# Tuning a minibinder against a sugar dehydrogenase domain

The target was a UDP-glucose/GDP-mannose dehydrogenase C-terminal domain-containing protein from Alphaproteobacteria, possibly just one domain of it. Its site was a charged surface made mostly of loops and helices.

Target sequence: MPRHVVDELAKALDRRCGKALSRSRILIIGLAYKKNVPDIRESPSLRLIELIEEWGGKAEFHDPHVSEIPTTREHMAIKGRRSIELTEAALKDFDAVVVATDHDAIDYQTIADHALLILDTRNVFGRLGLARDTVVKA

Starting 70-residue minibinder: DADALERRLRYEARREVLRRYGSRPRDEHLRRATERANEKVGILAGGRSYEELAREYVAEFVRAIEEALQ

Modelled complex:
């Protein structure tokens, strides 16, 4: 449920940083509705972006299979946004990373090494042996 | 903007704490360190370079963590 994920994100930001989600910048990992496909129809990630922005926060995404959010009937305000490159430099600019779709092509090692807060909705860090104190399971 | 500046300062501080103390600090320690460093930098802001702000922010953040770990 995207609302539950956003609630857990807001709690984690508050508990670790004393920071409101409305003042935070969030990187969504995975835009496709399931791993290893480019299909975004009914993707929870689109709703996650909208919910974060309704709170006043900022959201961007990385997806190796989806370079740009296409026009959709239900998410017109976010169409045309592009996937960002997943680098150490990019990760410095985010308060948290939320893993929504666990594509195999994603560089989870770089996320584990450089993100300061990771909300993991897929237990992908646990499965890969990359669990860190920075990882919060949702 | 102020949120972007704080984000970069906090990143620097959290990386230094990770380097010195690993995963020893608890969430409550990190939260308090952020609050103290934000207060210190906010009081002293104005006309300062990023390098000056980062030095003071990181120093206060680390100090708060060290106090919490004693």
């Amino acid at each position: 449920m995207p609302r539950h994920v956003v609630d857990e994100l807001a709690k984690a930001l508050d508990r670790r940083c004393g920071k409101a989600l409305s003042r935070s910048r969030i990187l969504i990992i995975g835009l496709a509705y399931k791993k290893n496909v480019p299909d975004i129809r009914e993707s929870p990630s689109l709703r996650l972006i909208e919910l974060i922005e309704e709170w006043g926060g900022k959201a961007e995404f990385h997806d190796p299979h989806v370079s740009e959010i296409p026009t959709t009937r239900e998410h017109m305000a976010i169409k045309g946004r592009r996937s960002i490159e997943l680098t150490e430099a990019a990760l410095k600019d985010f308060d948290a990373v939320v893993v929504a779709t666990d594509h195999d092509a994603i560089d989870y090692q770089t996320i584990a090494d450089h993100a300061l807060l990771i909300l993991d909705t897929r237990n992908v860090f646990g499965r890969l042996g990359l669990a860190r104190d920075t990882v919060v399971k949702a | 903007d102020a949120d972007a500046l704080e984000r970069r300062l906090r990143y620097e501080a959290r990386r230094e704490v990770l380097r010195r103390y690993g995963s020893r600090p608890r969430d409550e320690h990190l939260r308090r360190a952020t609050e103290r460093a934000n207060e210190k930098v906010g009081i002293l802001a104005g006309g300062r370079s990023y390098e000056e702000l980062a030095r003071e922010y990181v120093a206060e953040f680390v100090r708060a963590i060290e106090e919490a770990l004693q």

The binder's first helix formed salt bridges with target K19, R23, D93 and D95, while its second lay against target D14, R16 and G18. All structures and outcomes here were computed, and none was tested experimentally. Each candidate was built on, and compared with, the best design so far, called the reference.

## L to Y at position 18

This change made the predicted interaction much stronger. The leucine, in the first helix, had made no lasting contact, whereas tyrosine rested against target R132 and D133, probably because its ring reached farther. Binder S23 stopped packing against D133, but the candidate became the reference.

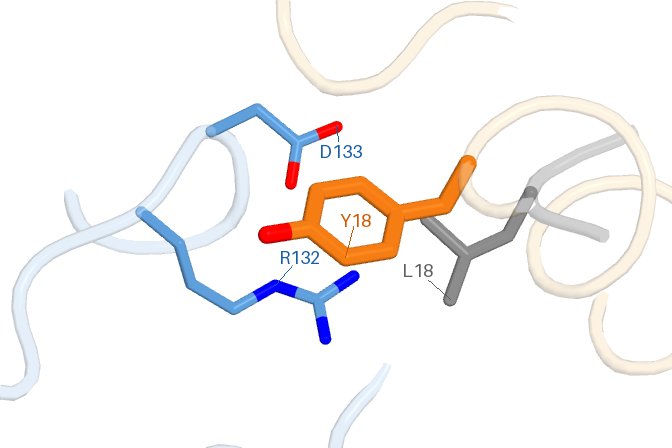
L to Y at position 18, with the old side chain gray, the new one orange, and target R132 and D133 blue. These views use one predicted model apiece and draw its polar contacts as dashes; the description keeps to bonds found in a majority of the models.

## Y to R at position 11, S to D at position 23

With these changes, the modelled target was engaged far worse. Binder Y11 had touched target K92 and hydrogen-bonded to H114, while S23, in the binder's loop, had bonded to the target D133 backbone. No reliable bound arrangement emerged. Either new charge might have been repelled by a like-charged neighbour.

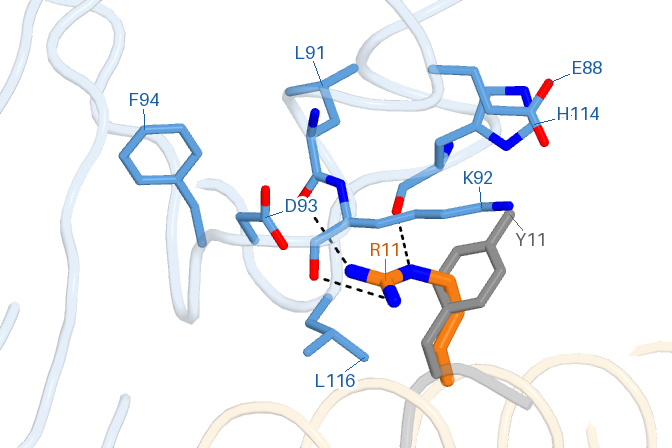
Y to R at position 11, near target K92, H114 and L116.

## L to W at position 30

The calculations indicated that this second-helix change strongly disfavored complex formation. Leucine had packed against target R16, but tryptophan only grazed R16 and D133. Binder R10 and R14 also lost contacts with target L116, suggesting that the bulky ring disturbed the first helix's seating.

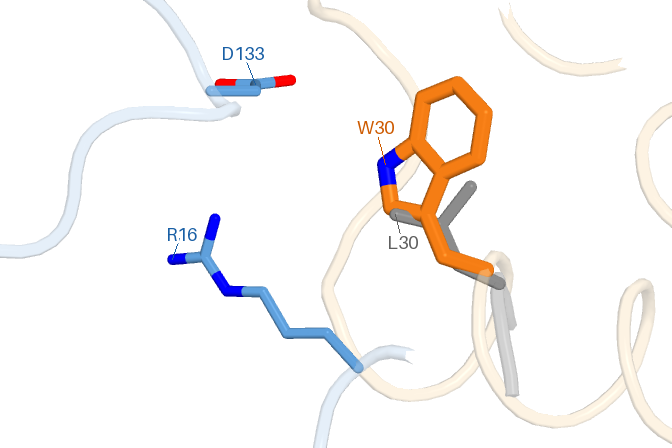
L to W at position 30, beside target R16 and D133.

## R to N at position 7, R to I at position 15

Swapping in this pair left a much weaker predicted binder, which could not be placed with confidence. Binder R7 had formed a salt bridge with target D95, bonded to the D93 backbone and leaned on F94. Binder R15 had merely brushed target D113 and H114, so losing R7 was the likelier cause, though the changes were not separated.

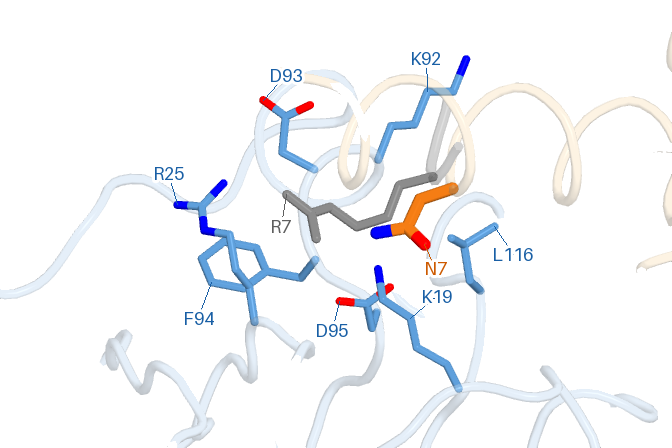
R to N at position 7, facing target D93, F94 and D95.

## L to W at position 30, E to L at position 35

Relative to the reference, this pair strengthened the predicted interaction, and both changes were kept. Tryptophan now packed against target R16, as leucine had. Binder L35 skimmed target C17, where glutamate had made no lasting contact. Since W30 alone had fared badly, the change at position 35 made the difference in this background, although its faint contact did not explain how.

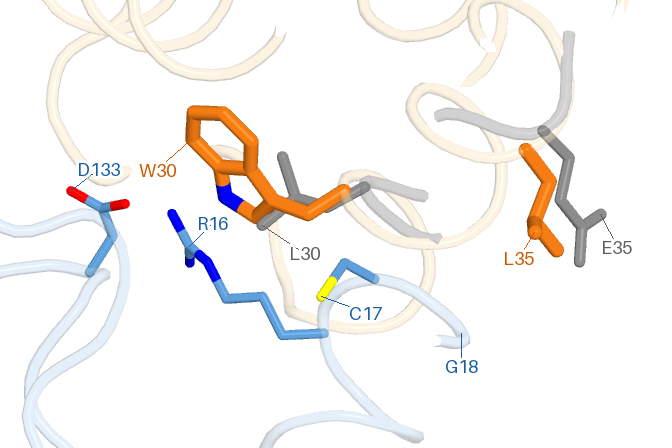
L to W at position 30 and E to L at position 35, with target R16, C17 and D133.

## E to K at position 6, R to N at position 10

With these in place, computed engagement was far poorer, and no dependable complex appeared. Binder E6 had paired with target K19, and binder R10 with target D95 while lying on C17 and L116. Neither replacement could supply the original salt bridge, and either might have been responsible.

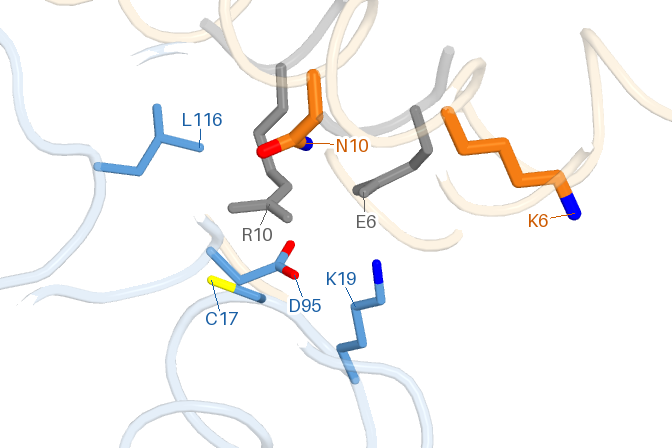
E to K at position 6 and R to N at position 10, with target C17, K19, D95 and L116.

## Y to W at position 11, D to Q at position 27

According to the calculations, these changes favored complex formation, and the candidate became the reference. Tryptophan kept tyrosine's packing against target K92, H114 and L116, added E88, and hydrogen-bonded to the H114 backbone. Binder position 27 traded a salt bridge with target R16 for a hydrogen bond to the D133 backbone. The broader ring plausibly covered the site better, but neither change could be credited alone.

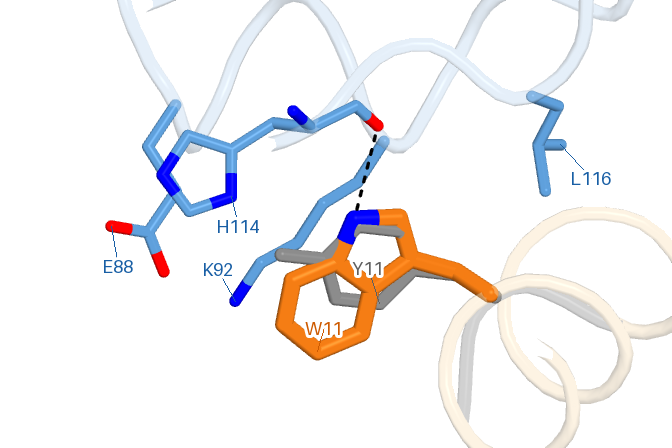
Y to W at position 11, among target E88, K92, H114 and L116.

## R to I at position 7, R to A at position 8

These replacements left a binder expected to be much weaker, with no trustworthy placement. Binder R7 and R8 had formed salt bridges with target D95 and D93, respectively. Nonpolar side chains presumably left those carboxylates short of partners.

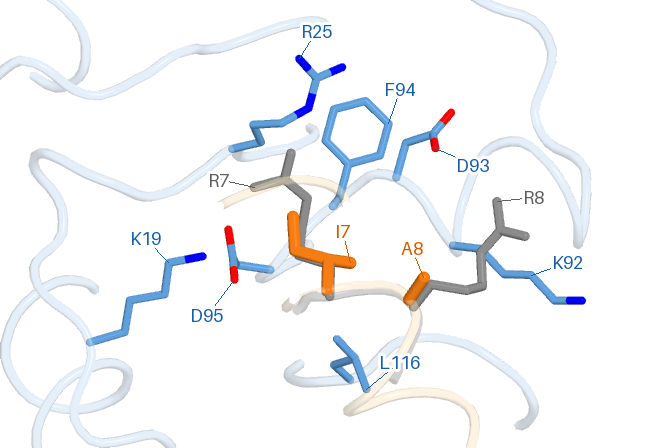
R to I at position 7 and R to A at position 8, opposite target D93, F94 and D95.

## W to M at position 30

Methionine made the modelled interaction far weaker. Tryptophan had by now spanned target R16 and D133, and methionine held neither. Some first-helix packing also disappeared, including binder W11 against target H114. In this background, the broad ring seemed to help seat both helices.

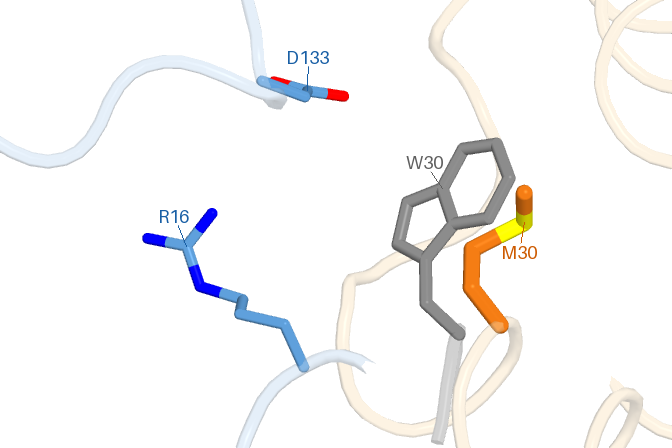
W to M at position 30, beside target R16 and D133.

## R to H at position 14, W to V at position 30

With this pair, the target was predicted to be engaged much worse. Binder R14 had formed a salt bridge with target D133 and bonded to the D113 backbone, whereas histidine only rested on L116. Valine scarcely reached target R16 and lost tryptophan's contact with D133. Both shorter side chains may have contributed.

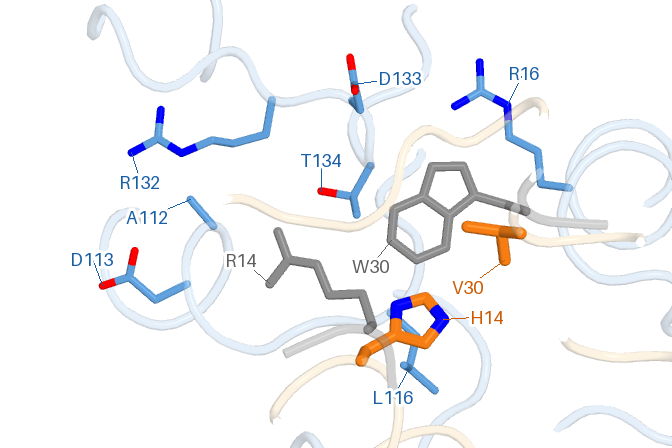
R to H at position 14 and W to V at position 30, near target R16, D113, L116 and D133.

## E to Q at position 6, R to I at position 8

The calculations strongly disfavored this candidate's complex and gave no convincing arrangement. The changes removed the charges that had paired binder E6 with target K19 and binder R8 with target D93. This candidate alone could not show which mattered more.

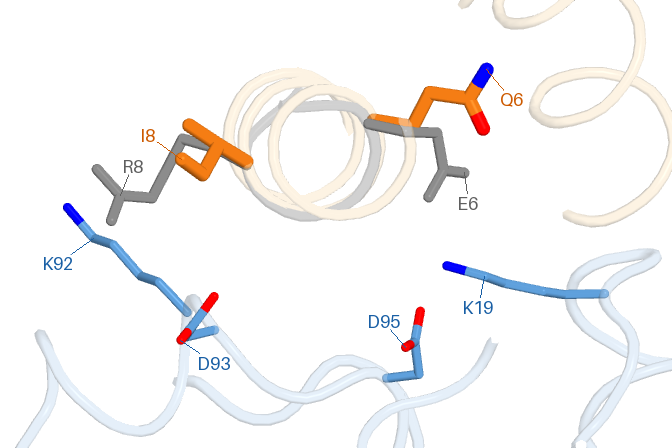
E to Q at position 6 and R to I at position 8, with target K19, K92, D93 and D95.

## R to Q at position 10

Swapping in glutamine left a far weaker predicted binder, with no settled position on the target. Arginine had lain across target C17 and L116 and paired with D95. Glutamine, shorter and neutral, probably could not do both jobs.

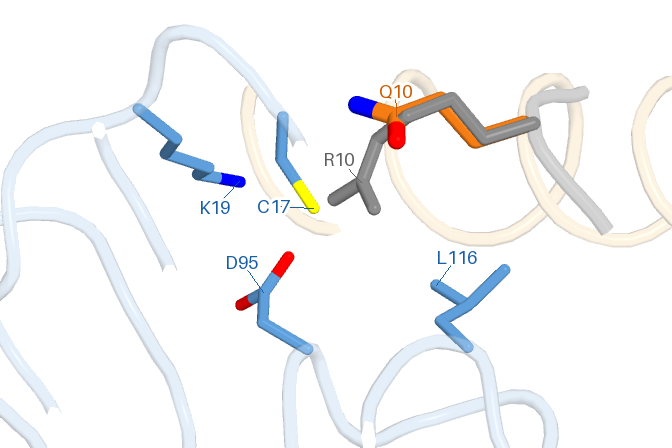
R to Q at position 10, near target C17, D95 and L116.

## E to T at position 6

This change made the predicted interaction neither appreciably stronger nor weaker, and it was not kept. Glutamate had paired with target K19 but also sat near the like-charged D95, while threonine made no lasting contact. The lost attraction and relieved repulsion may have cancelled. That tolerance pointed to positions 8 and 10 as the likelier culprits in the earlier pairs involving position 6.

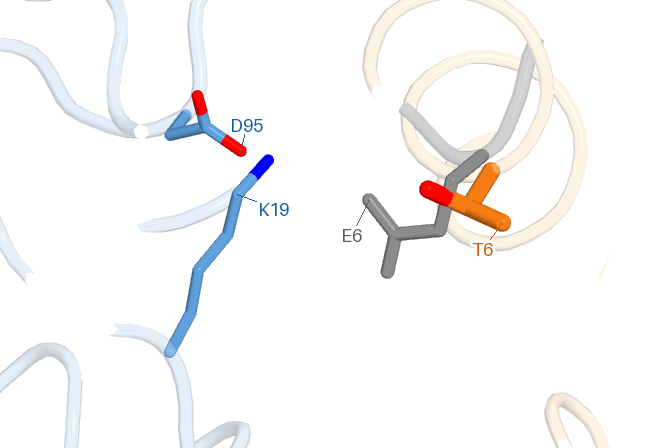
E to T at position 6, beside target K19 and D95.

## D to Y at position 3

With tyrosine here, modelled engagement was far worse, and the binder could not be reliably placed. Aspartate had formed a salt bridge with target R23, perhaps pinning the start of the helix in a way that a bulky, neutral ring could not.

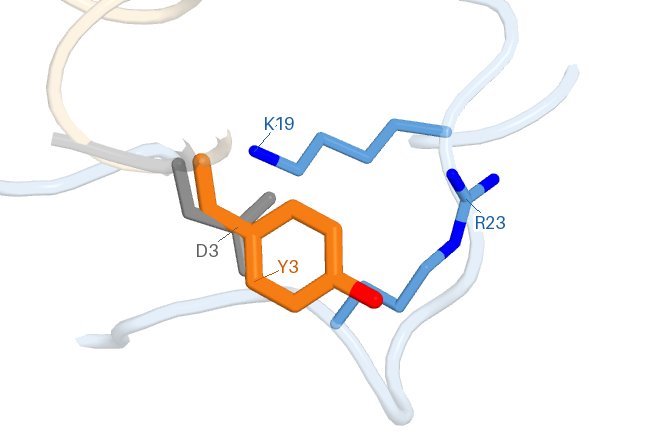
D to Y at position 3, beside target K19 and R23.

## R to K at position 10

The calculations indicated that lysine strongly disfavored complex formation, leaving no credible bound structure. Positive charge alone was therefore apparently insufficient. Arginine's reach and flat guanidinium group seemed necessary to pair with target D95 while covering C17 and L116.

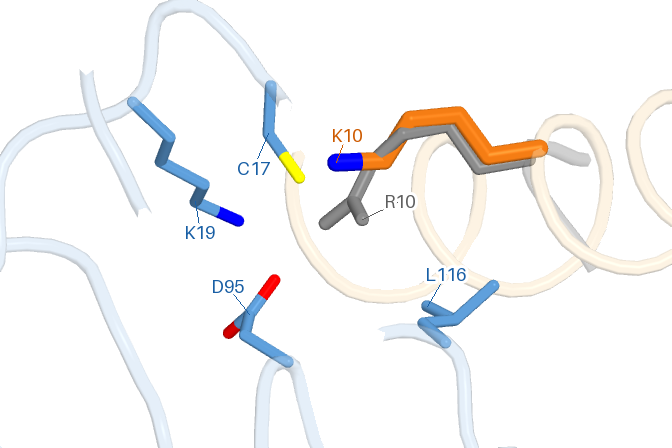
R to K at position 10, near target C17, D95 and L116.

## Y to W at position 18, T to I at position 34

Introducing these two left a much weaker binder in the prediction. Position 18 still packed against target R132, and position 34 against target C17. Elsewhere, packing was lost between binder R7 and target D93, and between binder R10 and target C17, but other contacts appeared. The contacts did not explain so large a drop.

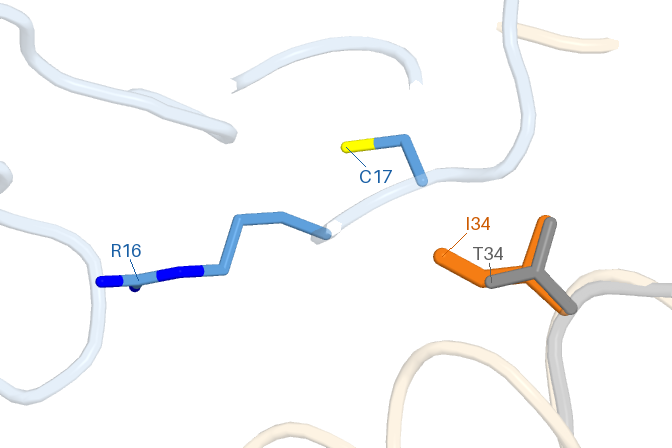
T to I at position 34, beside target R16 and C17.

## R to K at position 7, Y to K at position 18

The two lysines made the computed interaction far weaker, with no well-defined complex. At position 7, lysine may have failed to reproduce arginine's network with target D93, F94 and D95. At position 18, it replaced a ring lying on target R132 with a potentially repulsive charge. Their effects could not be separated.

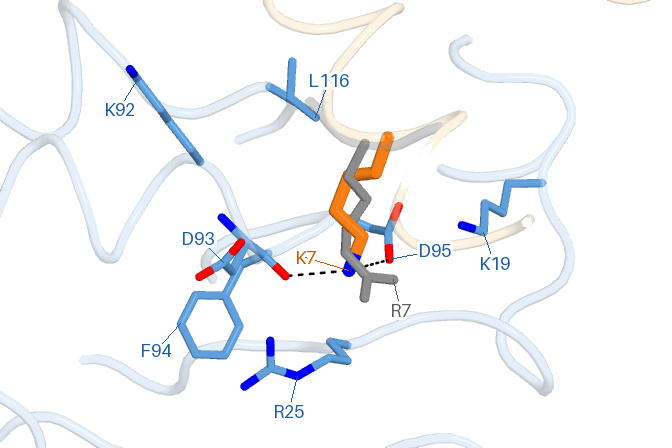
R to K at position 7, facing target D93, F94 and D95.

## R to L at position 14

With leucine in place, predicted engagement was much poorer. It touched target L116 but gave up arginine's salt bridge with D133 and backbone bond with D113. Binder W11, Y18 and S23 lost contacts too, suggesting that the arginine had organized its neighbourhood.

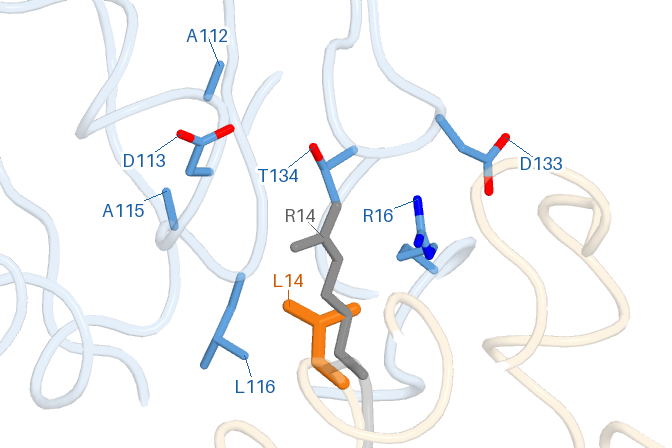
R to L at position 14, near target D113, L116 and D133.

## The final design

The best design was the candidate that introduced W11 and Q27, on top of Y18, W30 and L35. It was predicted to bind far better than the start, with a confidently modelled interface.

Final sequence: DADALERRLRWEARREVYRRYGSRPRQEHWRRATLRANEKVGILAGGRSYEELAREYVAEFVRAIEEALQ

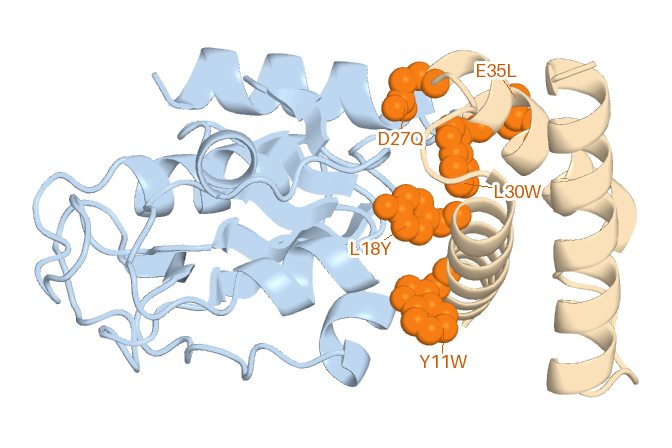
The final complex, with the target pale blue, the binder pale orange, and side chains differing from the start as orange spheres.

## What this target wants from a binder

The predictions favored a first helix that matched the target's charges: binder D3 for target R23, binder R7 and R10 for target D95, binder R8 for target D93, and binder R14 for target D133. Single changes supported positions 3, 10 and 14, while the evidence for 7 and 8 came from pairs. Position 6 tolerated threonine.

Around those charges, they favored aromatic rings: binder Y18 on target R132, binder W11 by target H114 and L116 (introduced together with Q27), and binder W30 on target R16, provided L35 accompanied it. Binder R31 gripped the target from D14 to G18 but was never varied.

The changes to avoid, by these predictions, were replacing the salt-bridging arginines, even with lysine at position 10, trading the acid at position 3 for a ring, and shrinking W30 once it was seated.